# Mutating a minibinder against a sigma factor 70 region 4 protein

The target is an RNA polymerase sigma factor 70 region 4 type 2 domain-containing protein from Actinomycetota.

Target sequence: MQADDEQAFTRFVKETEPRLSYALAAAYGPEVGAEATADALGYAWENWDRVRTMENPAGYLYRVAQSRSRAYRRPRRLFPSVAPGDTPEVEPGLPVALENLTRNQRVAVVLIHAMGWTEVEAAGFLGVSRSTVRTHAERGLSRLRAALEVTVDA

Starting binder sequence: MELDINKKFKNLEEAKKYVNKKLKEADEFVESLFDDLGLDEDPDYYLDQIDAIRFKLNYGDIDLNQIPKLMKKLHKFIKKLKKIKKILKQ

Computed backbone of the complex, before any changes:
Amino acid sequence: MQADDEQAFTRFVKETEPRLSYALAAAYGPEVGAEATADALGYAWENWDRVRTMENPAGYLYRVAQSRSRAYRRPRRLFPSVAPGDTPEVEPGLPVALENLTRNQRVAVVLIHAMGWTEVEAAGFLGVSRSTVRTHAERGLSRLRAALEVTVDA
Amino acid sequence: MELDINKKFKNLEEAKKYVNKKLKEADEFVESLFDDLGLDEDPDYYLDQIDAIRFKLNYGDIDLNQIPKLMKKLHKFIKKLKKIKKILKQ
Repeated sequence: MQADDEQAFTRFVKETEPRLSYALAAAYGPEVGAEATADALGYAWENWDRVRTMENPAGYLYRVAQSRSRAYRRPRRLFPSVAPGDTPEVEPGLPVALENLTRNQRVAVVLIHAMGWTEVEAAGFLGVSRSTVRTHAERGLSRLRAALEVTVDA
Repeated sequence: MELDINKKFKNLEEAKKYVNKKLKEADEFVESLFDDLGLDEDPDYYLDQIDAIRFKLNYGDIDLNQIPKLMKKLHKFIKKLKKIKKILKQ
């Protein structure tokens, strides 16, 4: 790989790694998400000639990470529960409520409402239509509100 | 949800538009089943299969003559989902 390619790859990683990391952590939890992110970026380095020519290389790597992480993903609690006696840093019911969303809903909610992405940005990254992202975010947020309202009302 | 497995396309772009629309409908179908299933089944298995087709379609150096194979794969998957839904409704 030539020096100009390394500079382009470094710029790509700086622009892409945070978004890829947040999306994969939302999808599969922070531990699996971090491993999947690193694996996808390693893949991008080994395949840079191909990846650099794509219209949506970040979204491609998100999908590569999903495919390659199947070997070590296990369906379990995606977000740790607050231990007994601990003071929670977040709403106590939020980790469970997030786990109860579909992956698509959870990713859309996290990218748009936690990370501040526009629907257009999230749609572009995920390689889906803006209306698809909006639907996932709306349904996910509705389910979160219902779950948290029941918890809070108790 | 209906997939016309015999549909013909003028070009790859038209085929991708149709198949991507059907993949979106399949996503929505899985999400509906997940709402009905509760928490005792992992939707990631079903979403991963849809995502694999979407990945091949949009990023996998595919040409028009490979579209029927992808449509057959999606069709088989949709039939499986419909069978699951029928079992859950009894």

All structures and binding outcomes here are computed predictions, with no measurements behind them.

## The binder's second helix

Q: How would you characterise the impact of p.Asp51Asn on the bound state?

A: It is predicted to be destabilised, so the starting binder remains the working design, the baseline for each mutant. Binder Asp51 hydrogen-bonds to target Gln66 and forms a salt bridge with target Arg103. The mutant cannot be placed reliably, suggesting that the charge matters.

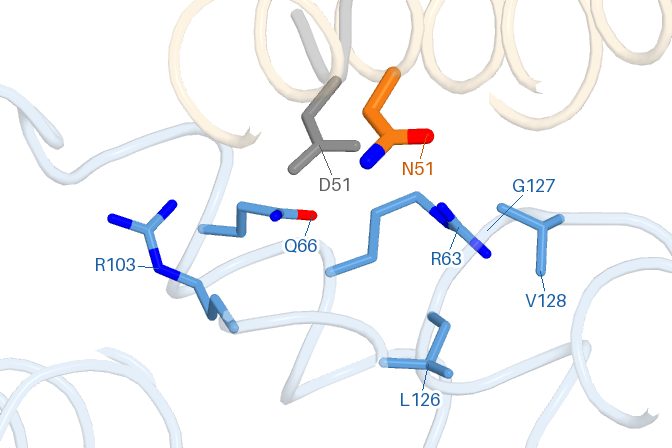
p.Asp51Asn, with the old side chain gray, the new one orange, and target residues including Arg63, Gln66 and Arg103 blue. Here and below, any dashes link polar atoms that lie close in one sampled model; the description keeps to bonds found in a majority of the models.

Q: In which direction does p.Phe55Ile shift affinity?

A: Neither; predicted affinity is about unchanged, and the working design keeps Phe55. Its ring rests against target Tyr60, Arg63 and Val64, whereas isoleucine reaches only Arg63. A smaller hydrophobic group apparently suffices.

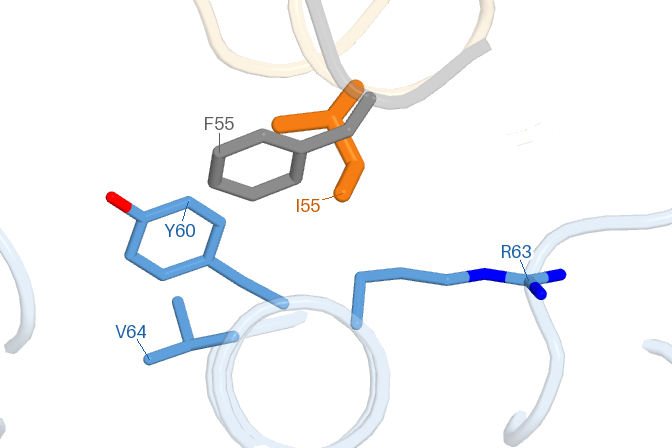
p.Phe55Ile beside target Tyr60, Arg63 and Val64.

## The first helix and its surroundings

Q: Before I order p.Glu31Arg, p.Asp35Glu and p.Asp48Gln together, do they hurt binding?

A: Yes, predicted binding suffers. Binder Glu31, Asp35 and Asp48 all pair with target arginines: Arg139, Arg143, and Arg73 with Arg103, respectively. No dependable pose emerges. Reversing or removing negative charge may be responsible, but the mutations cannot be judged separately.

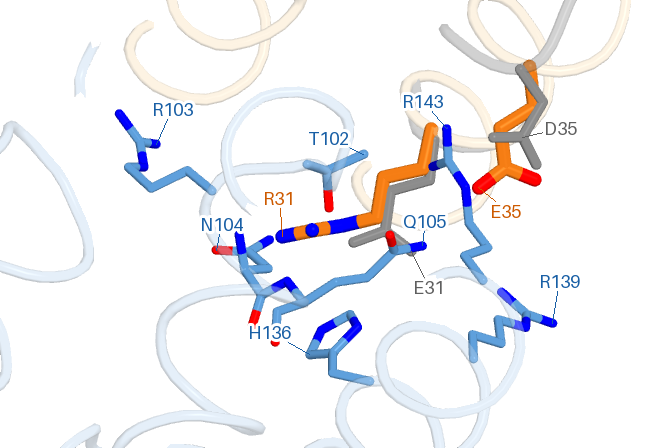
p.Glu31Arg and p.Asp35Glu, overlaid on the earlier pose, near target His136, Arg139 and Arg143.

Q: After p.Glu28Val, does the binder bind more or less avidly?

A: Less avidly, the prediction suggests. Binder Glu28 only grazes target Arg139, and the mutant's placement is uncertain, so the contacts do not explain the loss.

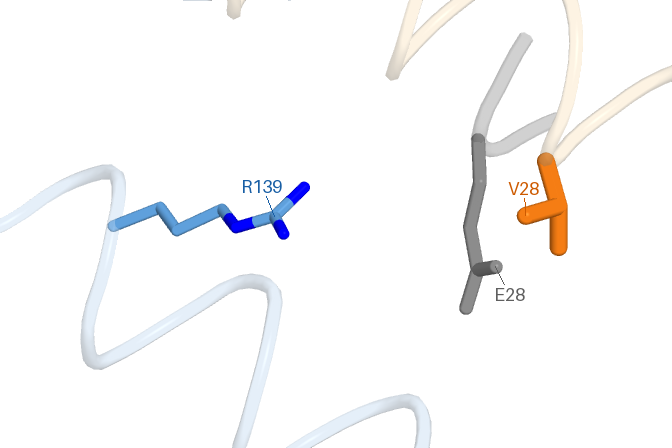
p.Glu28Val beside target Arg139.

Q: What does p.Asp35Gly do to the strength of the complex?

A: It strengthens the modelled complex and enters the working design. Binder position 35 gives up its salt bridge with target Arg143, while the backbone of binder Asp48 gains a hydrogen bond to target Arg70. Glycine usually destabilises helices, but here it may let the binder settle differently.

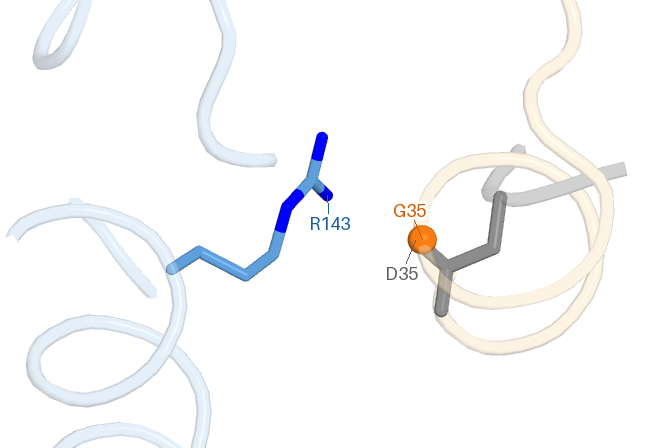
p.Asp35Gly beside target Arg143.

Q: How does p.Glu28Gln affect the bound state?

A: It is predicted to be destabilised. Glutamine keeps the shape of binder Glu28 without its charge, and yields no reliable pose. Longer-range attraction to target Arg139 may matter despite little direct contact.

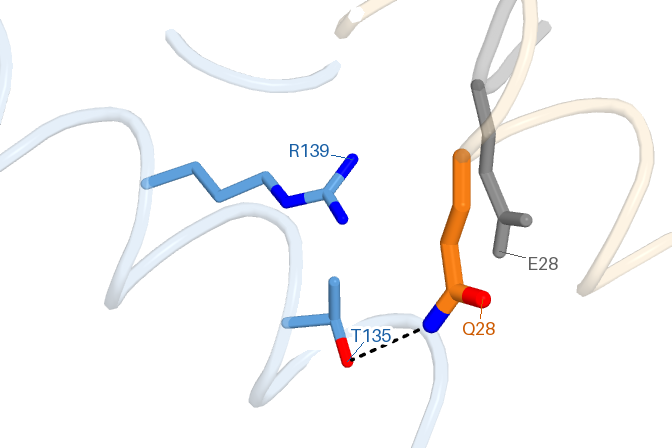
p.Glu28Gln near target Thr135 and Arg139.

Q: Which way do p.Glu31Thr and p.Phe34Asp together shift affinity?

A: Sharply downward, by prediction. Binder Glu31 hydrogen-bonds to target Thr102, Asn104 and His136, while binder Phe34 just brushes target Arg143. Threonine is probably too short for that network, though the mutant's pose is unresolved and either mutation could contribute.

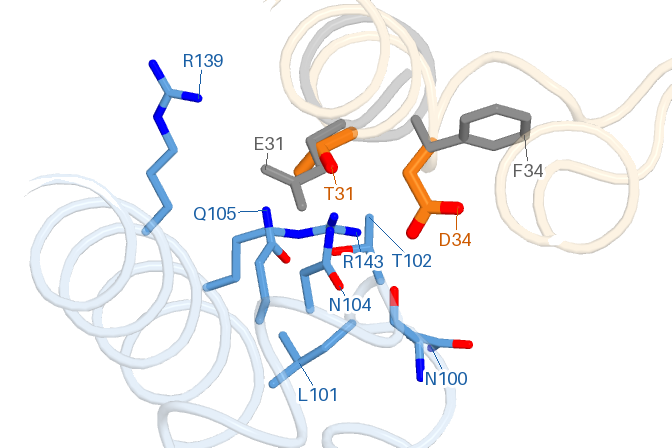
p.Glu31Thr and p.Phe34Asp, overlaid on the earlier pose, near target Thr102, Asn104 and Arg143.

Q: Before p.Glu28Leu goes on the order sheet, does it hurt binding?

A: Yes, binding is expected to suffer, and no clear docking emerges. Like valine and glutamine, leucine removes the charge near target Arg139, which this version of the binder seems to need.

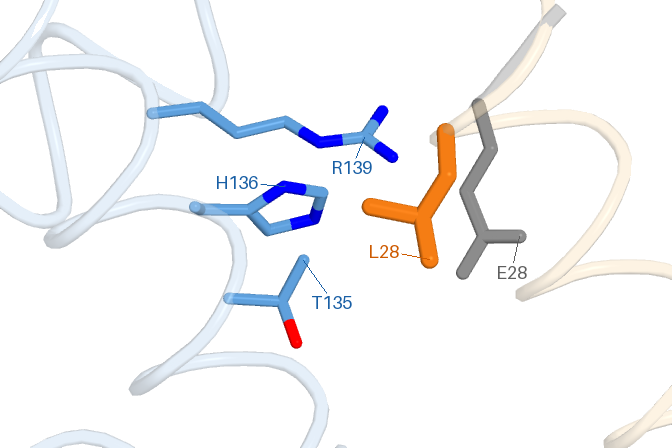
p.Glu28Leu near target Thr135, His136 and Arg139.

Q: After p.Lys24Thr, p.Phe34Glu and p.Phe55Asp, is binding more or less avid?

A: Far less avid, the modelling suggests. In the working design, Lys24 hydrogen-bonds to target Thr132, Phe34 hardly engages, and Phe55 lies against target Arg63, Val64 and Ser67. Burying a charge at position 55 could be costly, but the mutant lacks a trustworthy pose and no mutation is isolated.

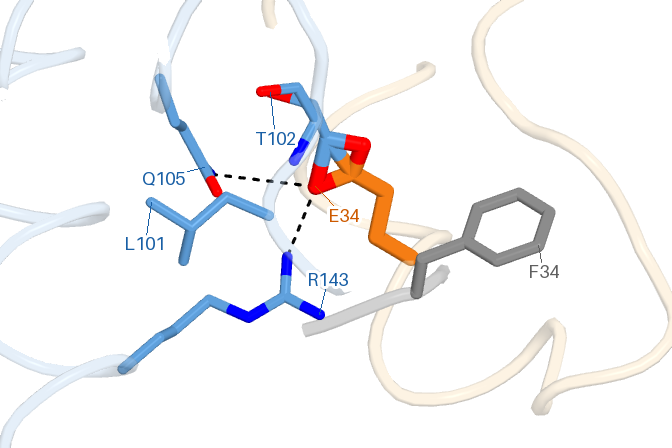
p.Phe34Glu near target Thr102, Gln105 and Arg143.

Q: What do p.Lys24Asp, p.Glu28Leu and p.Phe34Tyr do to the strength of the complex?

A: They greatly strengthen the predicted complex, and all join the working design. Where binder Lys24 meets only target Thr132, Asp24 also touches target Val128 and hydrogen-bonds to the side chain and backbone of target Ser129. A short carboxylate suits such hydroxyl and amide donors. Binder Leu28 nestles against target Thr132 and Thr135, while binder Tyr34 makes no lasting contact. Among other shifts, binder Asp27 gains hydrogen bonds to target Asn104 and His136. Since p.Glu28Leu alone fares worse, its effect appears to depend on the accompanying mutations.

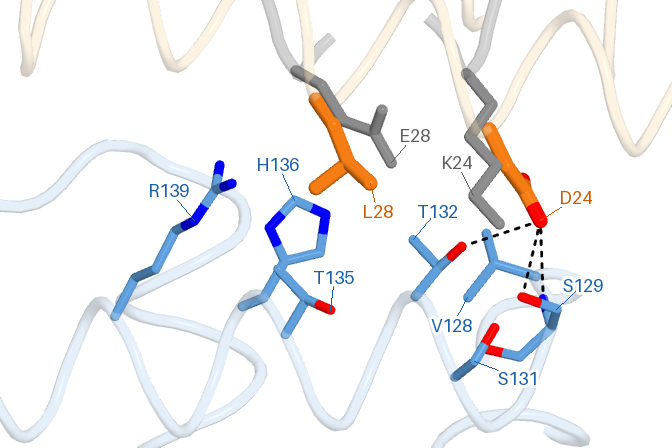
p.Lys24Asp and p.Glu28Leu near target Val128, Ser129, Thr132 and Thr135.

## Both helices and the loop after the second

Q: How would you characterise the impact of p.Asp44Pro, p.Asp51Ser and p.Tyr59Phe on the bound state?

A: It is predicted to be severely destabilised, with no settled pose. Binder Asp44 pairs with target Arg73 and Arg103, binder Asp51 with target Arg63 and Arg103, and binder Tyr59 leans on target Tyr60. Lost charges, a helix disturbed by proline or the missing hydroxyl could each contribute.

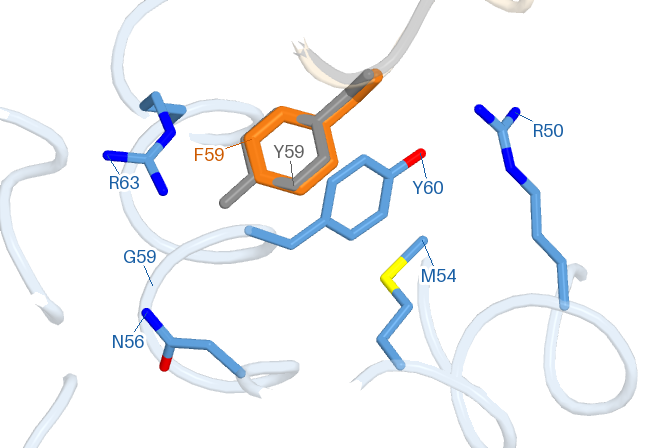
p.Tyr59Phe near target Arg50, Asn56 and Tyr60.

Q: In which direction do p.Asp24Pro and p.Asp48Leu shift affinity?

A: Steeply downward, by prediction. Proline cannot reproduce binder Asp24's hydrogen bonds to target Ser129 and Thr132, nor leucine binder Asp48's salt bridges to target Arg73 and Arg103. Either loss might explain why the mutant cannot be placed reliably.

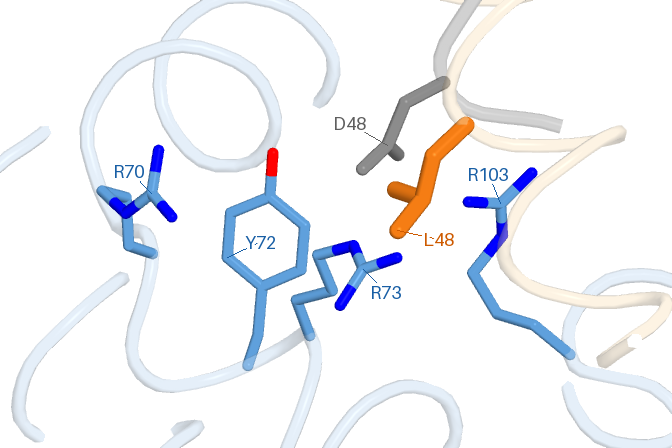
p.Asp48Leu near target Arg70, Arg73 and Arg103.

Q: Before I order p.Ser32Glu with p.Asp61Leu, do they hurt binding?

A: No, they are predicted to help, and the working design takes both. Binder Leu61 replaces a salt bridge to target Arg50 with packing, plausibly along the arginine's hydrocarbon stem. Binder position 32 makes no consistent contact before or after, though added negative charge may suit this arginine-rich target. Neither mutation can take sole credit.

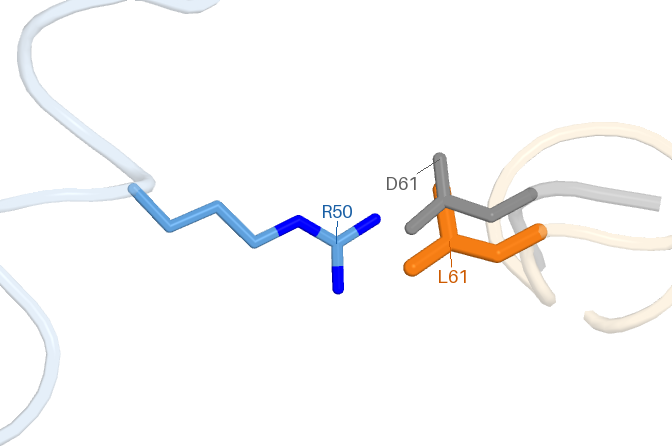
p.Asp61Leu beside target Arg50.

Q: After p.Leu47Ala, does the binder bind more or less avidly?

A: More avidly, the prediction suggests, so Ala47 enters the working design. Leucine presses on target Arg103, whereas alanine only skims it and target Asn104. Binder Asp44 loses its salt bridge to Arg103, but binder Asp27 and Tyr34 gain hydrogen bonds to target Asn104 and the Asn100 backbone, respectively. Less bulk may let the helices seat better.

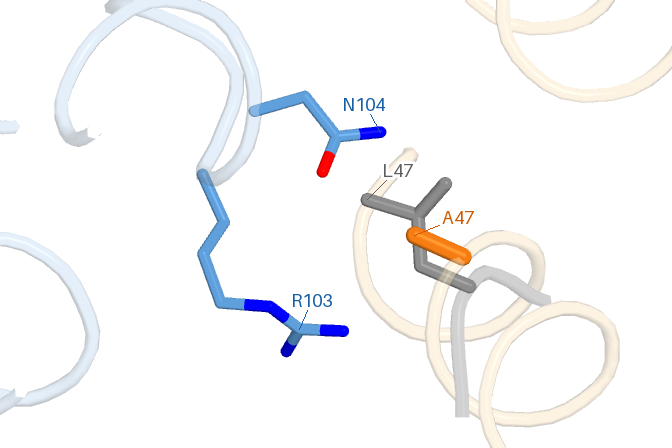
p.Leu47Ala beside target Arg103 and Asn104.

Q: What does p.Asp44His do to the strength of the complex?

A: It greatly weakens the modelled complex. Binder Asp44 hydrogen-bonds to the backbone of target Arg103; histidine contacts target Tyr28 and Arg103 without that bond. Binder Glu31 also loses its salt bridge to target Arg139, and binder Asp27 and Tyr34 their hydrogen bonds, suggesting that the ring shifts the wider interface.

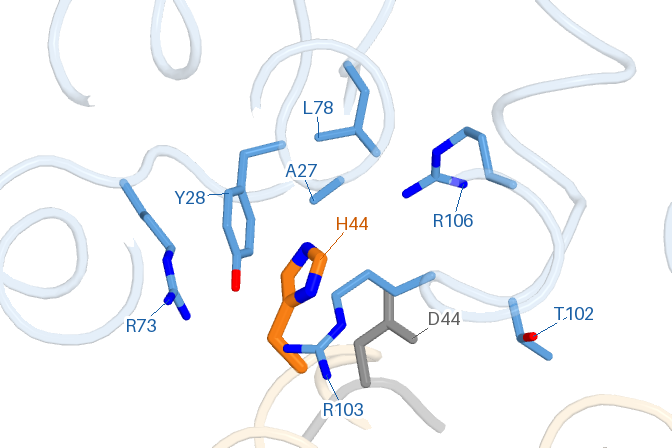
p.Asp44His near target Tyr28, Arg73 and Arg103.

Q: How does p.Tyr34Ile affect the bound state?

A: It is predicted to be destabilised. Binder Tyr34 rests on target Thr102 and hydrogen-bonds to the target's Asn100 backbone. Isoleucine keeps neither contact, probably because it lacks the reach and the hydroxyl. Binder Asp27 and Asp44 lose hydrogen bonds too.

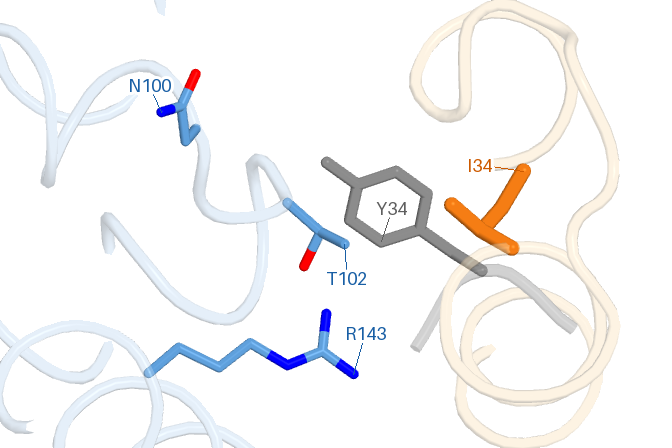
p.Tyr34Ile near target Asn100, Thr102 and Arg143.

Q: Which way do p.Asp24Asn, p.Leu28Asp and p.Tyr59Phe shift affinity?

A: Far downward, by prediction, with no credible pose. The mutations neutralise the binder's acid beside target Ser129, put charge where leucine meets target Thr132 and Thr135, and remove the hydroxyl that likely bonds to target Asn56. Their separate effects are unknown.

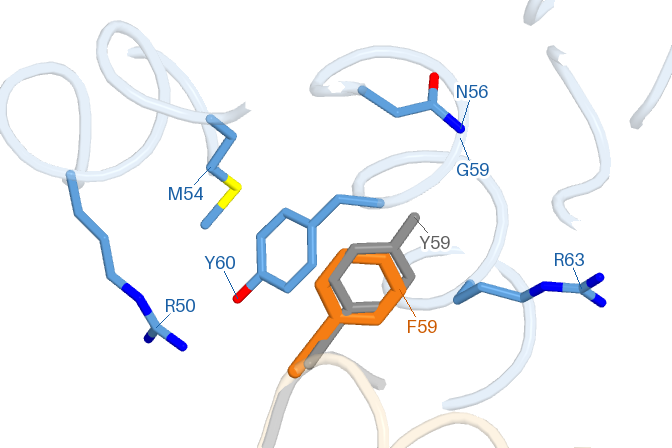
p.Tyr59Phe near target Met54, Asn56 and Tyr60.

## The whole interface

The best design carries p.Lys24Asp, p.Glu28Leu, p.Ser32Glu, p.Phe34Tyr, p.Asp35Gly, p.Leu47Ala and p.Asp61Leu. Its interface is confidently modelled, and it is predicted to bind far better than the start.

Final binder sequence: MELDINKKFKNLEEAKKYVNKKLDEADLFVEELYGDLGLDEDPDYYADQIDAIRFKLNYGLIDLNQIPKLMKKLHKFIKKLKKIKKILKQ

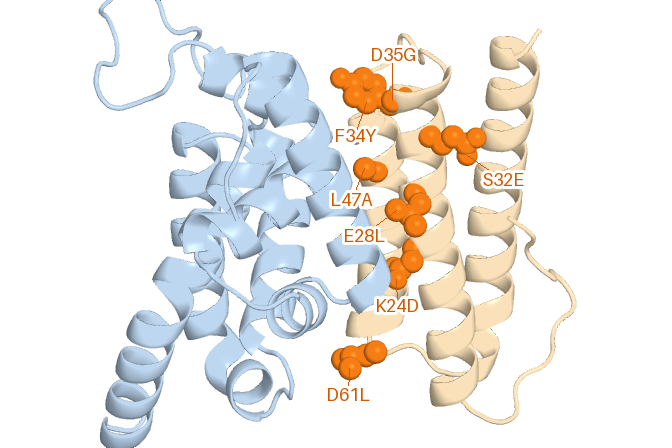
The final complex, with the target pale blue, the binder pale orange, and side chains that differ from the start as orange spheres.

On the binder's first helix, the predictions favor Asp24 against target Ser129 and Thr132, accompanied by hydrophobic Leu28. They also favor the long acid Glu31 reaching target Thr102, His136 and Arg139, and Tyr34 bonding to the target's Asn100 backbone.

On the second helix, they favor acids at 44, 48 and 51 around target Arg103 and nearby arginines, with a small residue at 47. Hydrophobic Phe or Ile suits binder position 55, while binder Tyr59 and Leu61 cover target Tyr60 and Arg50.

The predictions disfavor mutants that strip out those acids, put isoleucine at 34 or replace Glu28 on its own. Yet not every salt bridge needs keeping: the binder gives up those at 35 and 61 in mutants predicted to bind better.